# Minibinder mutations against UPF0102 protein E7136_01495

The target is UPF0102 protein E7136_01495 from Rikenellaceae.

Target sequence: MLTTAQIGRRGEDVAVGYLRSRGYMICAQNWRSGRYEIDIVAERDGVTHFVEVRARRAGSLLSPEATINATKANAIRRAASAYLRQCRVAGEVAFDLLAVDVFPDGNYDVRFVQDAVEFGW

Starting binder: SDEGLTPEEREERRLARMGLSPDEWEIFFEIAKTQTNRLRAKVASGEKLTPRDKRFLRKIRKKLRLYLRKFPLSEEDRAAAESLIADVDALLAA

Computed backbone of the complex, before any changes:
Amino acid sequence: MLTTAQIGRRGEDVAVGYLRSRGYMICAQNWRSGRYEIDIVAERDGVTHFVEVRARRAGSLLSPEATINATKANAIRRAASAYLRQCRVAGEVAFDLLAVDVFPDGNYDVRFVQDAVEFGW
Amino acid sequence: SDEGLTPEEREERRLARMGLSPDEWEIFFEIAKTQTNRLRAKVASGEKLTPRDKRFLRKIRKKLRLYLRKFPLSEEDRAAAESLIADVDALLAA
């Protein structure tokens, strides 16, 4: 049985592979600056995507949440602001959620929720 | 429930539901300023703004105007918003 840490690592690996298969370039993975943390930073078509990854063991009665609460949304926005300034990224930004159910046999299901953090651009 | 809230507190909650709050203003303005400055640097380096860049600048300006119209910004924040709109206008005109 996979541990919580193993589920998290598998979920992030799945998320990176999913994004690449959809034409995203991965700019950063597990980016940290002080208290700020971003799971994945990806770019496609001139838009920088800040992607929150939620992974869980498949077979749970509960699905991964398809939304991000206000507190987490603000944390993501602040981390994104820090990233944009430090890494000198120009152009439009987007905030997405990628939910991964991880099966014991290595299979997975992915749900990609674009614009999961409302920003109103 | 809104019970026990002053009229001012109730108005704050209404504005927040529209995405107009002090916390969201701070974050929005920081990103808007950063990205406008990055696009200014892009132009200064000899690159041209793409149609997507211009659309993004117009979105920034639209939301700055919404804050100026609907949200009680401090004098300092109002001046900052107006200054950023001028920067956006200059980029769009170039």

All structures and binding outcomes here are computed predictions, not measurements.

## D23E/E24R

In the binder's helix 2, Asp23 has no steady target contact and Glu24 only grazes target Arg77. The mutant ranks better and becomes the parent sequence. Glu23 hydrogen-bonds to target Asn74 and forms a salt bridge with Arg78, while Arg24 lies against Arg77 despite their like charges. Glutamate's longer reach may help, but neither mutation is tested alone.

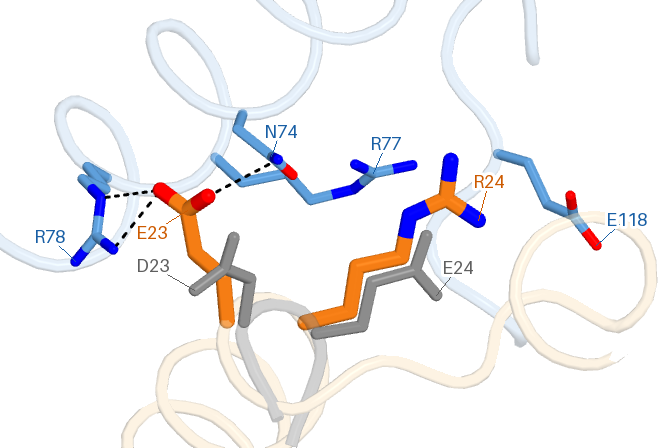
D23E/E24R near target Asn74, Arg77 and Arg78, with old side chains gray, new ones orange and target residues blue. Each close-up shows one of several predicted models, with close polar atoms joined by dashes; the text goes by what most predictions agree on, which may be fewer bonds.

## R24W/R52L

Binder Arg24 rests on target Arg77, while Arg52, in helix 3, touches target Val47 and hydrogen-bonds to the Asp45 backbone. Replacing both is predicted to weaken binding. Trp24 meets target Arg77 and Phe119, but Leu52 loses the backbone bond, and binder Glu26 loses its salt bridge to target Arg78. Either mutation could be responsible.

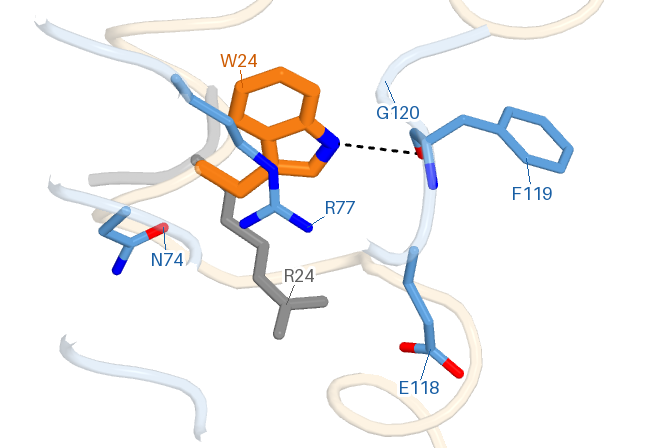
R24W beside target Arg77 and Phe119.

## R52H/F56R

This mutant changes Arg52, by target Asp45 and Val47, and Phe56, which covers target Gly91, Glu92 and Trp121. It ranks far worse, and no reliable binding pose emerges. Putting a charge where an aromatic ring meets tryptophan is one plausible cause.

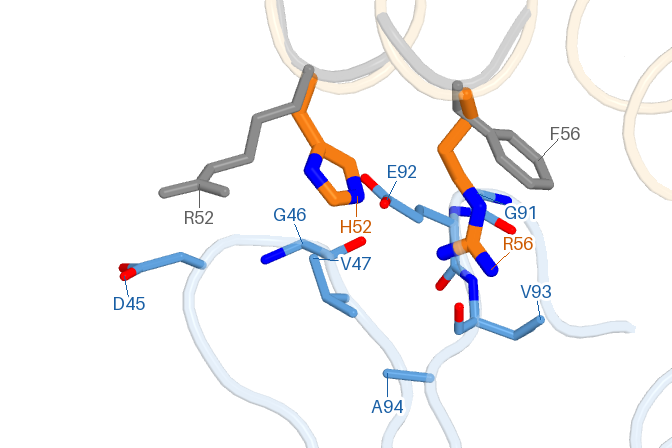
R52H/F56R overlaid on the parent's pose, near target Asp45, Gly91 and Glu92.

## E23K/F28Y

Binder Glu23 engages target Asn74 and Arg78, and Phe28 leans on target Trp121. The double mutant is a much poorer predicted binder, too uncertainly placed to assign contacts. Lysine could repel Arg78, or tyrosine's hydroxyl could fit badly beside Trp121.

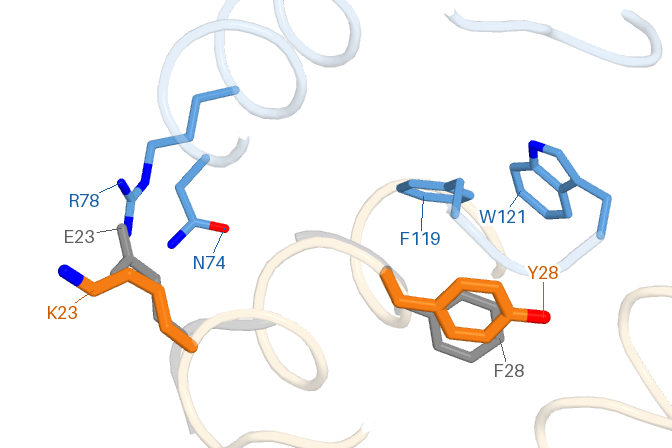
E23K/F28Y with target Asn74, Arg78 and Trp121.

## I31S/K59N

Binder Ile31 nestles among target Ser81, Leu84, Phe119 and Trp121, while Lys59 pairs with target Glu92 and touches Trp121. The modelled interface deteriorates sharply, leaving no dependable pose. These shorter, polar residues probably give up both hydrophobic packing and a salt bridge.

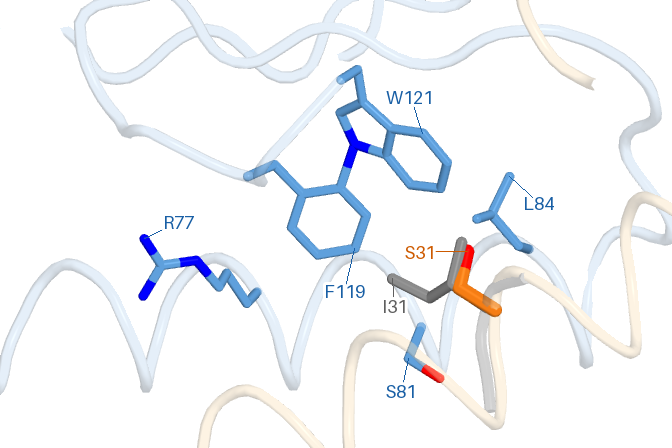
I31S overlaid on the parent's pose, among target Ser81, Leu84, Phe119 and Trp121.

## F56L/I60E

Binder Phe56 and Ile60 both contact target Trp121, with Phe56 also reaching Gly91 and Glu92. The mutant is predicted to bind far more weakly and cannot be placed with confidence. Losing a ring and adding a carboxylate likely spoils the tryptophan's nonpolar surroundings.

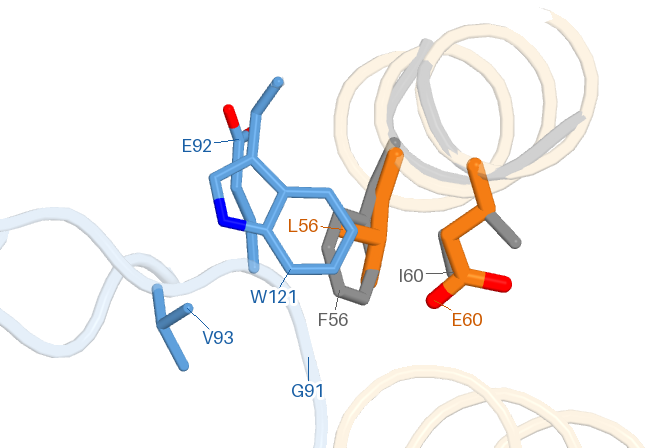
F56L/I60E overlaid on the parent's pose, by target Gly91, Glu92 and Trp121.

## R38L

Arg38, in binder helix 2, hydrogen-bonds to the backbone of target Leu84 and Val89 and lies along the Arg88–Ala90 loop, close to Arg88's positive charge. Leucine is predicted to strengthen binding and joins the parent sequence. It keeps the loop packing without the hydrogen bonds, and binder Thr34 now touches target Arg85. Nonpolar contact seems sufficient here, and relief of repulsion may contribute.

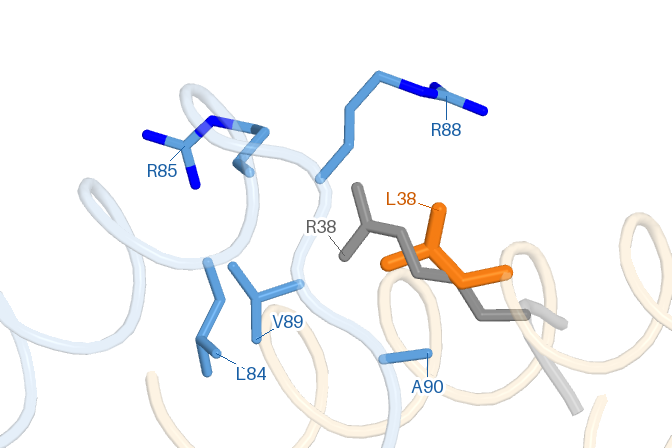
R38L against target Arg88, Val89 and Ala90.

## E30Q/L38K

Binder Glu30 hydrogen-bonds to target Ser81 and forms a salt bridge with Arg85, while Leu38 lines the target's Arg88–Ala90 loop. Predicted binding is about unchanged, so the parent sequence stays. Gln30 keeps only the Ser81 bond, and Lys38 bonds to the backbone of target Leu84, Cys87 and Val89. Those bonds may offset the lost salt bridge and the renewed charge near Arg88.

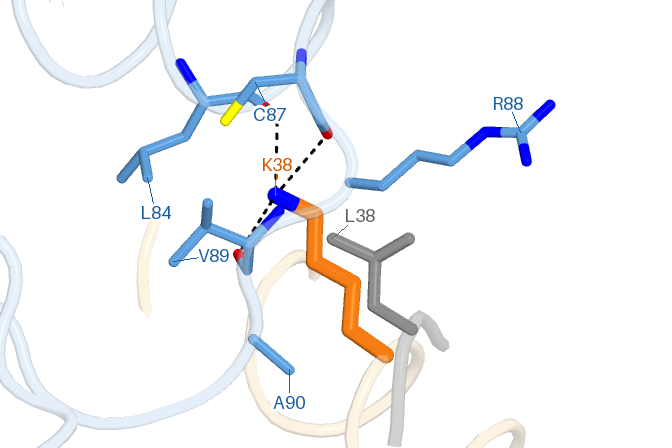
L38K with target Leu84, Cys87, Arg88 and Val89.

## E30N/F56I

Here the binder gives up Glu30, partner of target Ser81 and Arg85, and Phe56, which sits on target Gly91, Glu92 and Trp121. The result ranks worse. Asn30 scarcely reaches Ser81, and Ile56 no longer meets Trp121, suggesting that the replacements are too short.

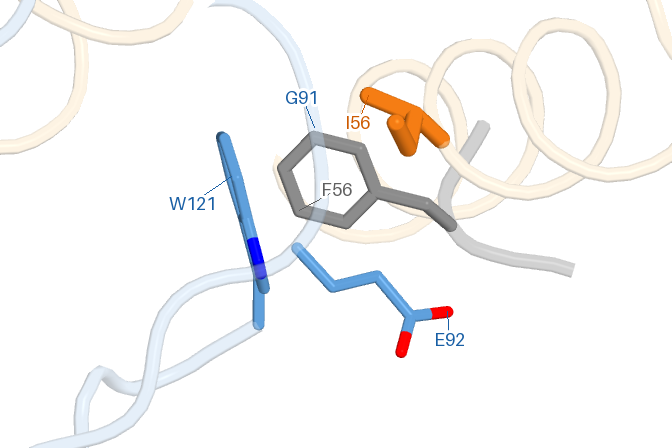
F56I near target Gly91, Glu92 and Trp121.

## R52K/K59Y

In the parent sequence, Arg52 bonds to the backbone of target Asp45, and Lys59 contacts target Glu92 and Trp121. This pair is predicted to weaken binding greatly. Tyr59 bonds to the backbone of target Gly120 and Trp121, but the Glu92 salt bridge and Asp45 bond disappear, and binder Ile60 parts from Trp121. The new bonds apparently cannot cover those losses.

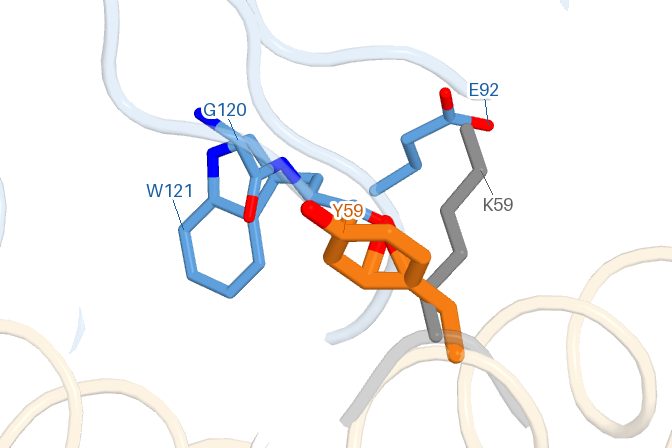
K59Y beside target Glu92, Gly120 and Trp121.

## R24L/S83A

Binder Arg24 touches target Arg77, whereas Ser83, in helix 4, makes no lasting target contact. The mutant is a poorer predicted binder. Leu24 still touches Arg77, now without the like charge, and Ala83 stays off the interface, so the contacts do not explain the decline.

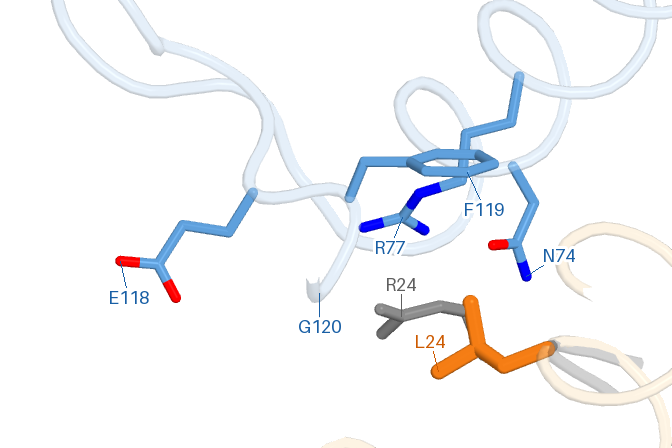
R24L near target Arg77 and Phe119.

## Q35E/K63Y

Binder Gln35 rests on target Leu84 and hydrogen-bonds to the backbone of Val89 and Gly91, while Lys63 touches target Gly120. The mutant ranks far worse, with no trustworthy pose. Glutamate cannot donate hydrogen bonds as glutamine does, a plausible cause, though Tyr63 may share the blame.

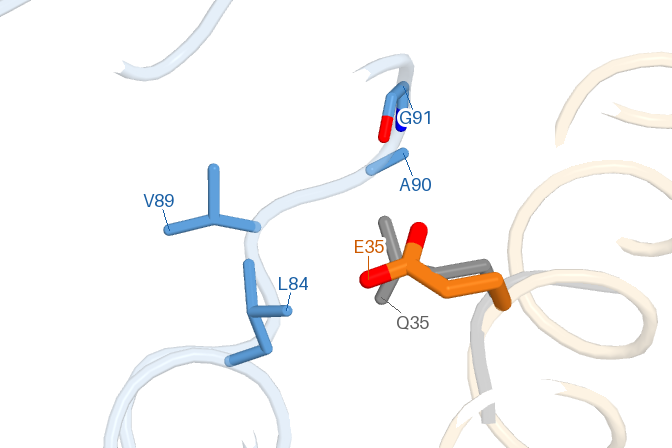
Q35E overlaid on the parent's pose, near target Leu84, Val89 and Gly91.

## P51K/R52I

In binder helix 3, Pro51 has no stable target contact, while Arg52 bonds to the backbone of target Asp45 and touches Gly46 and Val47. The mutant is predicted to bind far more tightly and becomes the parent sequence.

Lys51 has no steady partner, and Ile52 only brushes target Asp45 and Glu92. Binder Ala32 gains contact with target Trp121, while binder Ile31, Lys59 and Lys63 lose their packing against the target's Phe119–Trp121 tail. These contacts do not account for so large a gain. Replacing proline might let the helix settle differently, but the two mutations are not separated.

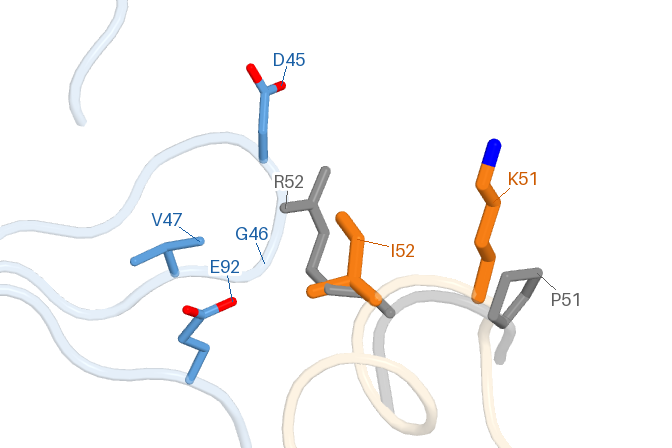
P51K/R52I near target Asp45, Val47 and Glu92.

## L39H/R55V

Binder Leu39 and Arg55 make only glancing contact with target Ala90 and Glu92, respectively. The mutant ranks about the same and is not carried forward. His39 skims target Ala90 and Gly91, and Val55 has no steady contact, so both positions look peripheral.

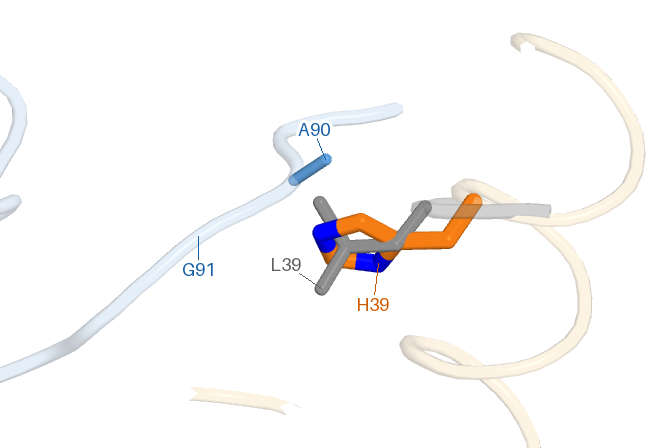
L39H by target Ala90 and Gly91.

## F56Q

This time binder Phe56, lying against target Gly91, Glu92 and Trp121, changes alone. The modelled interface deteriorates severely. Gln56 still touches Trp121 and adds a bond to the Gly91 backbone, but its Glu92 packing is gone, and binder Ala32 leaves Trp121. A polar amide seems a poor substitute for the broad, nonpolar ring.

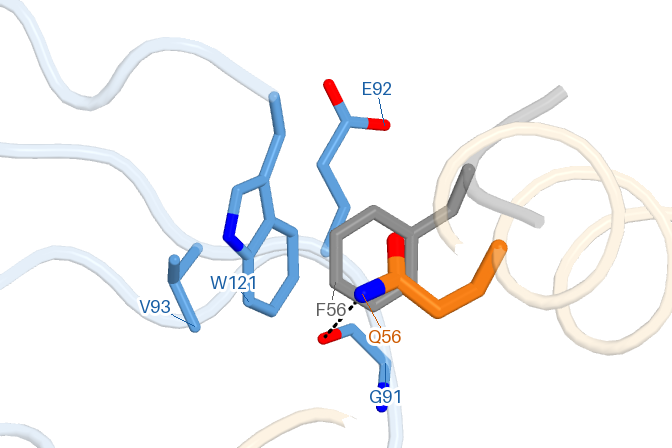
F56Q with target Gly91, Glu92 and Trp121.

## R24K

Binder Arg24 lies alongside target Arg77, and this mutation preserves its charge. Predicted binding is much weaker. Lys24 remains near Arg77 but no longer packs against it. Arginines can stack their flat guanidinium groups, so lysine may keep the repulsion without that compensation.

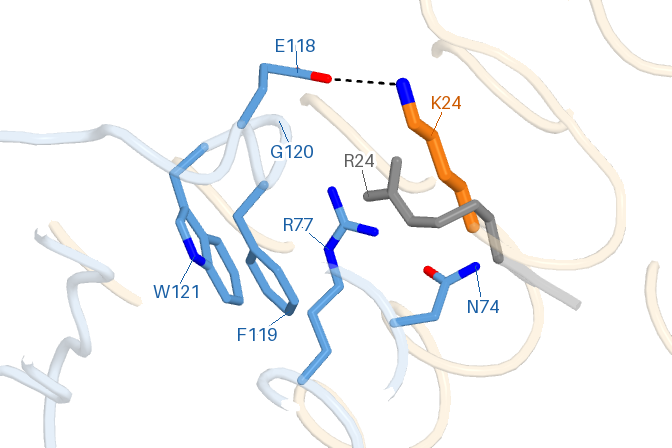
R24K next to target Arg77 and Glu118.

## E30Q/F56W

These mutations replace Glu30, which engages target Ser81 and Arg85, and Phe56, on target Gly91, Glu92 and Trp121. Together they give a far poorer predicted binder. Trp56 adds contact with target Val93 and a bond to the Gly91 backbone, but Gln30 lacks the Arg85 salt bridge and binder Ala32 loses Trp121. Since E30Q is tolerated alongside L38K, the bulkier ring is the likelier, though unproven, cause.

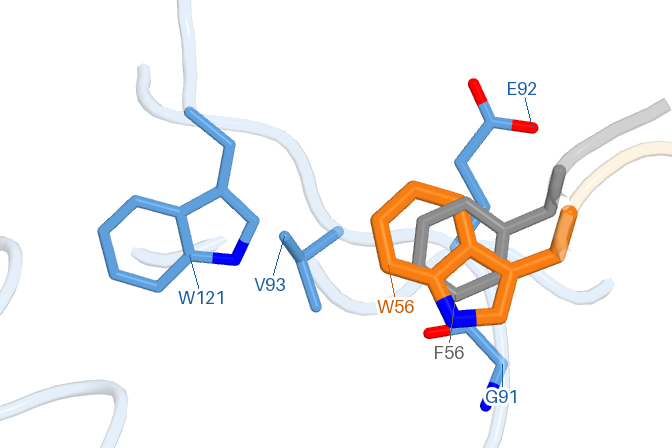
F56W among target Gly91, Glu92, Val93 and Trp121.

## A16M

Ala16, in binder helix 1, makes faint contact with target Phe119. Methionine ranks worse. It has no steady target contact, and the interface offers no clear explanation.

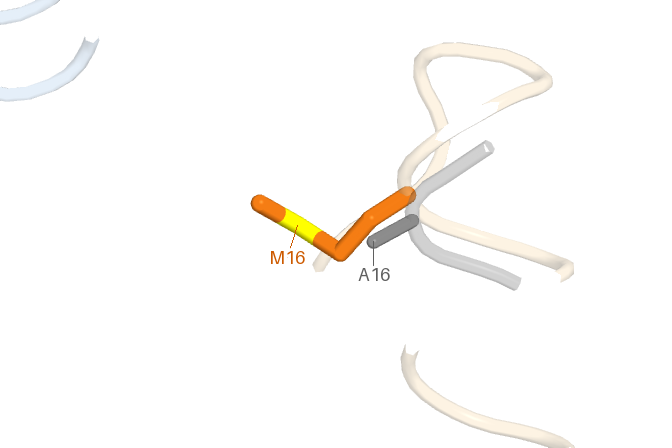
A16M, with no target residue close enough to draw.

## What the predictions favor

The best design carries D23E/E24R/R38L/P51K/R52I. It ranks far better than the start, and its interface is confidently predicted.

Final sequence: SDEGLTPEEREERRLARMGLSPERWEIFFEIAKTQTNLLRAKVASGEKLTKIDKRFLRKIRKKLRLYLRKFPLSEEDRAAAESLIADVDALLAA

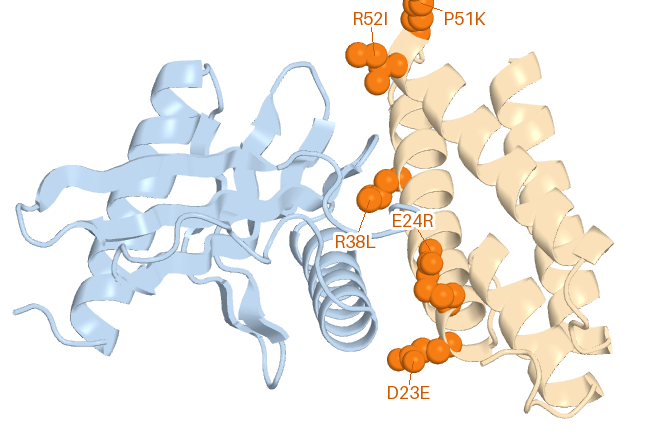
The final complex, with the target pale blue, the binder pale orange and side chains that differ from the start as orange spheres.

The predictions favor a nonpolar cradle for target Trp121, built from binder Phe28, Ile31, Ala32, Phe56 and Ile60. Phenylalanine at 56 has the clearest support: every mutant replacing it ranks worse, although only F56Q isolates the position.

Along the target's arginine-rich helix, the preferred binder offers Glu23 and Glu26 to Arg78 and Glu30 to Ser81 and Arg85, with Ile27 packed between them. Charge alone is an incomplete guide, because arginine is the favored residue at binder position 24, directly against target Arg77.

At the target's Arg88–Glu92 loop, the models favor a hydrogen-bond donor in binder Gln35, leucine at 38 (lysine is tolerated alongside E30Q), and Lys59 to pair with target Glu92. Binder Lys51 and Ile52 are favored as a pair despite making little contact.

The predictions argue against lysine at binder position 24 and glutamine at 56. With less certainty, since the evidence comes from paired mutations, they also discourage other polar or oversized residues around target Trp121, a positive charge at binder position 23, an acid at 35, and replacing Lys59.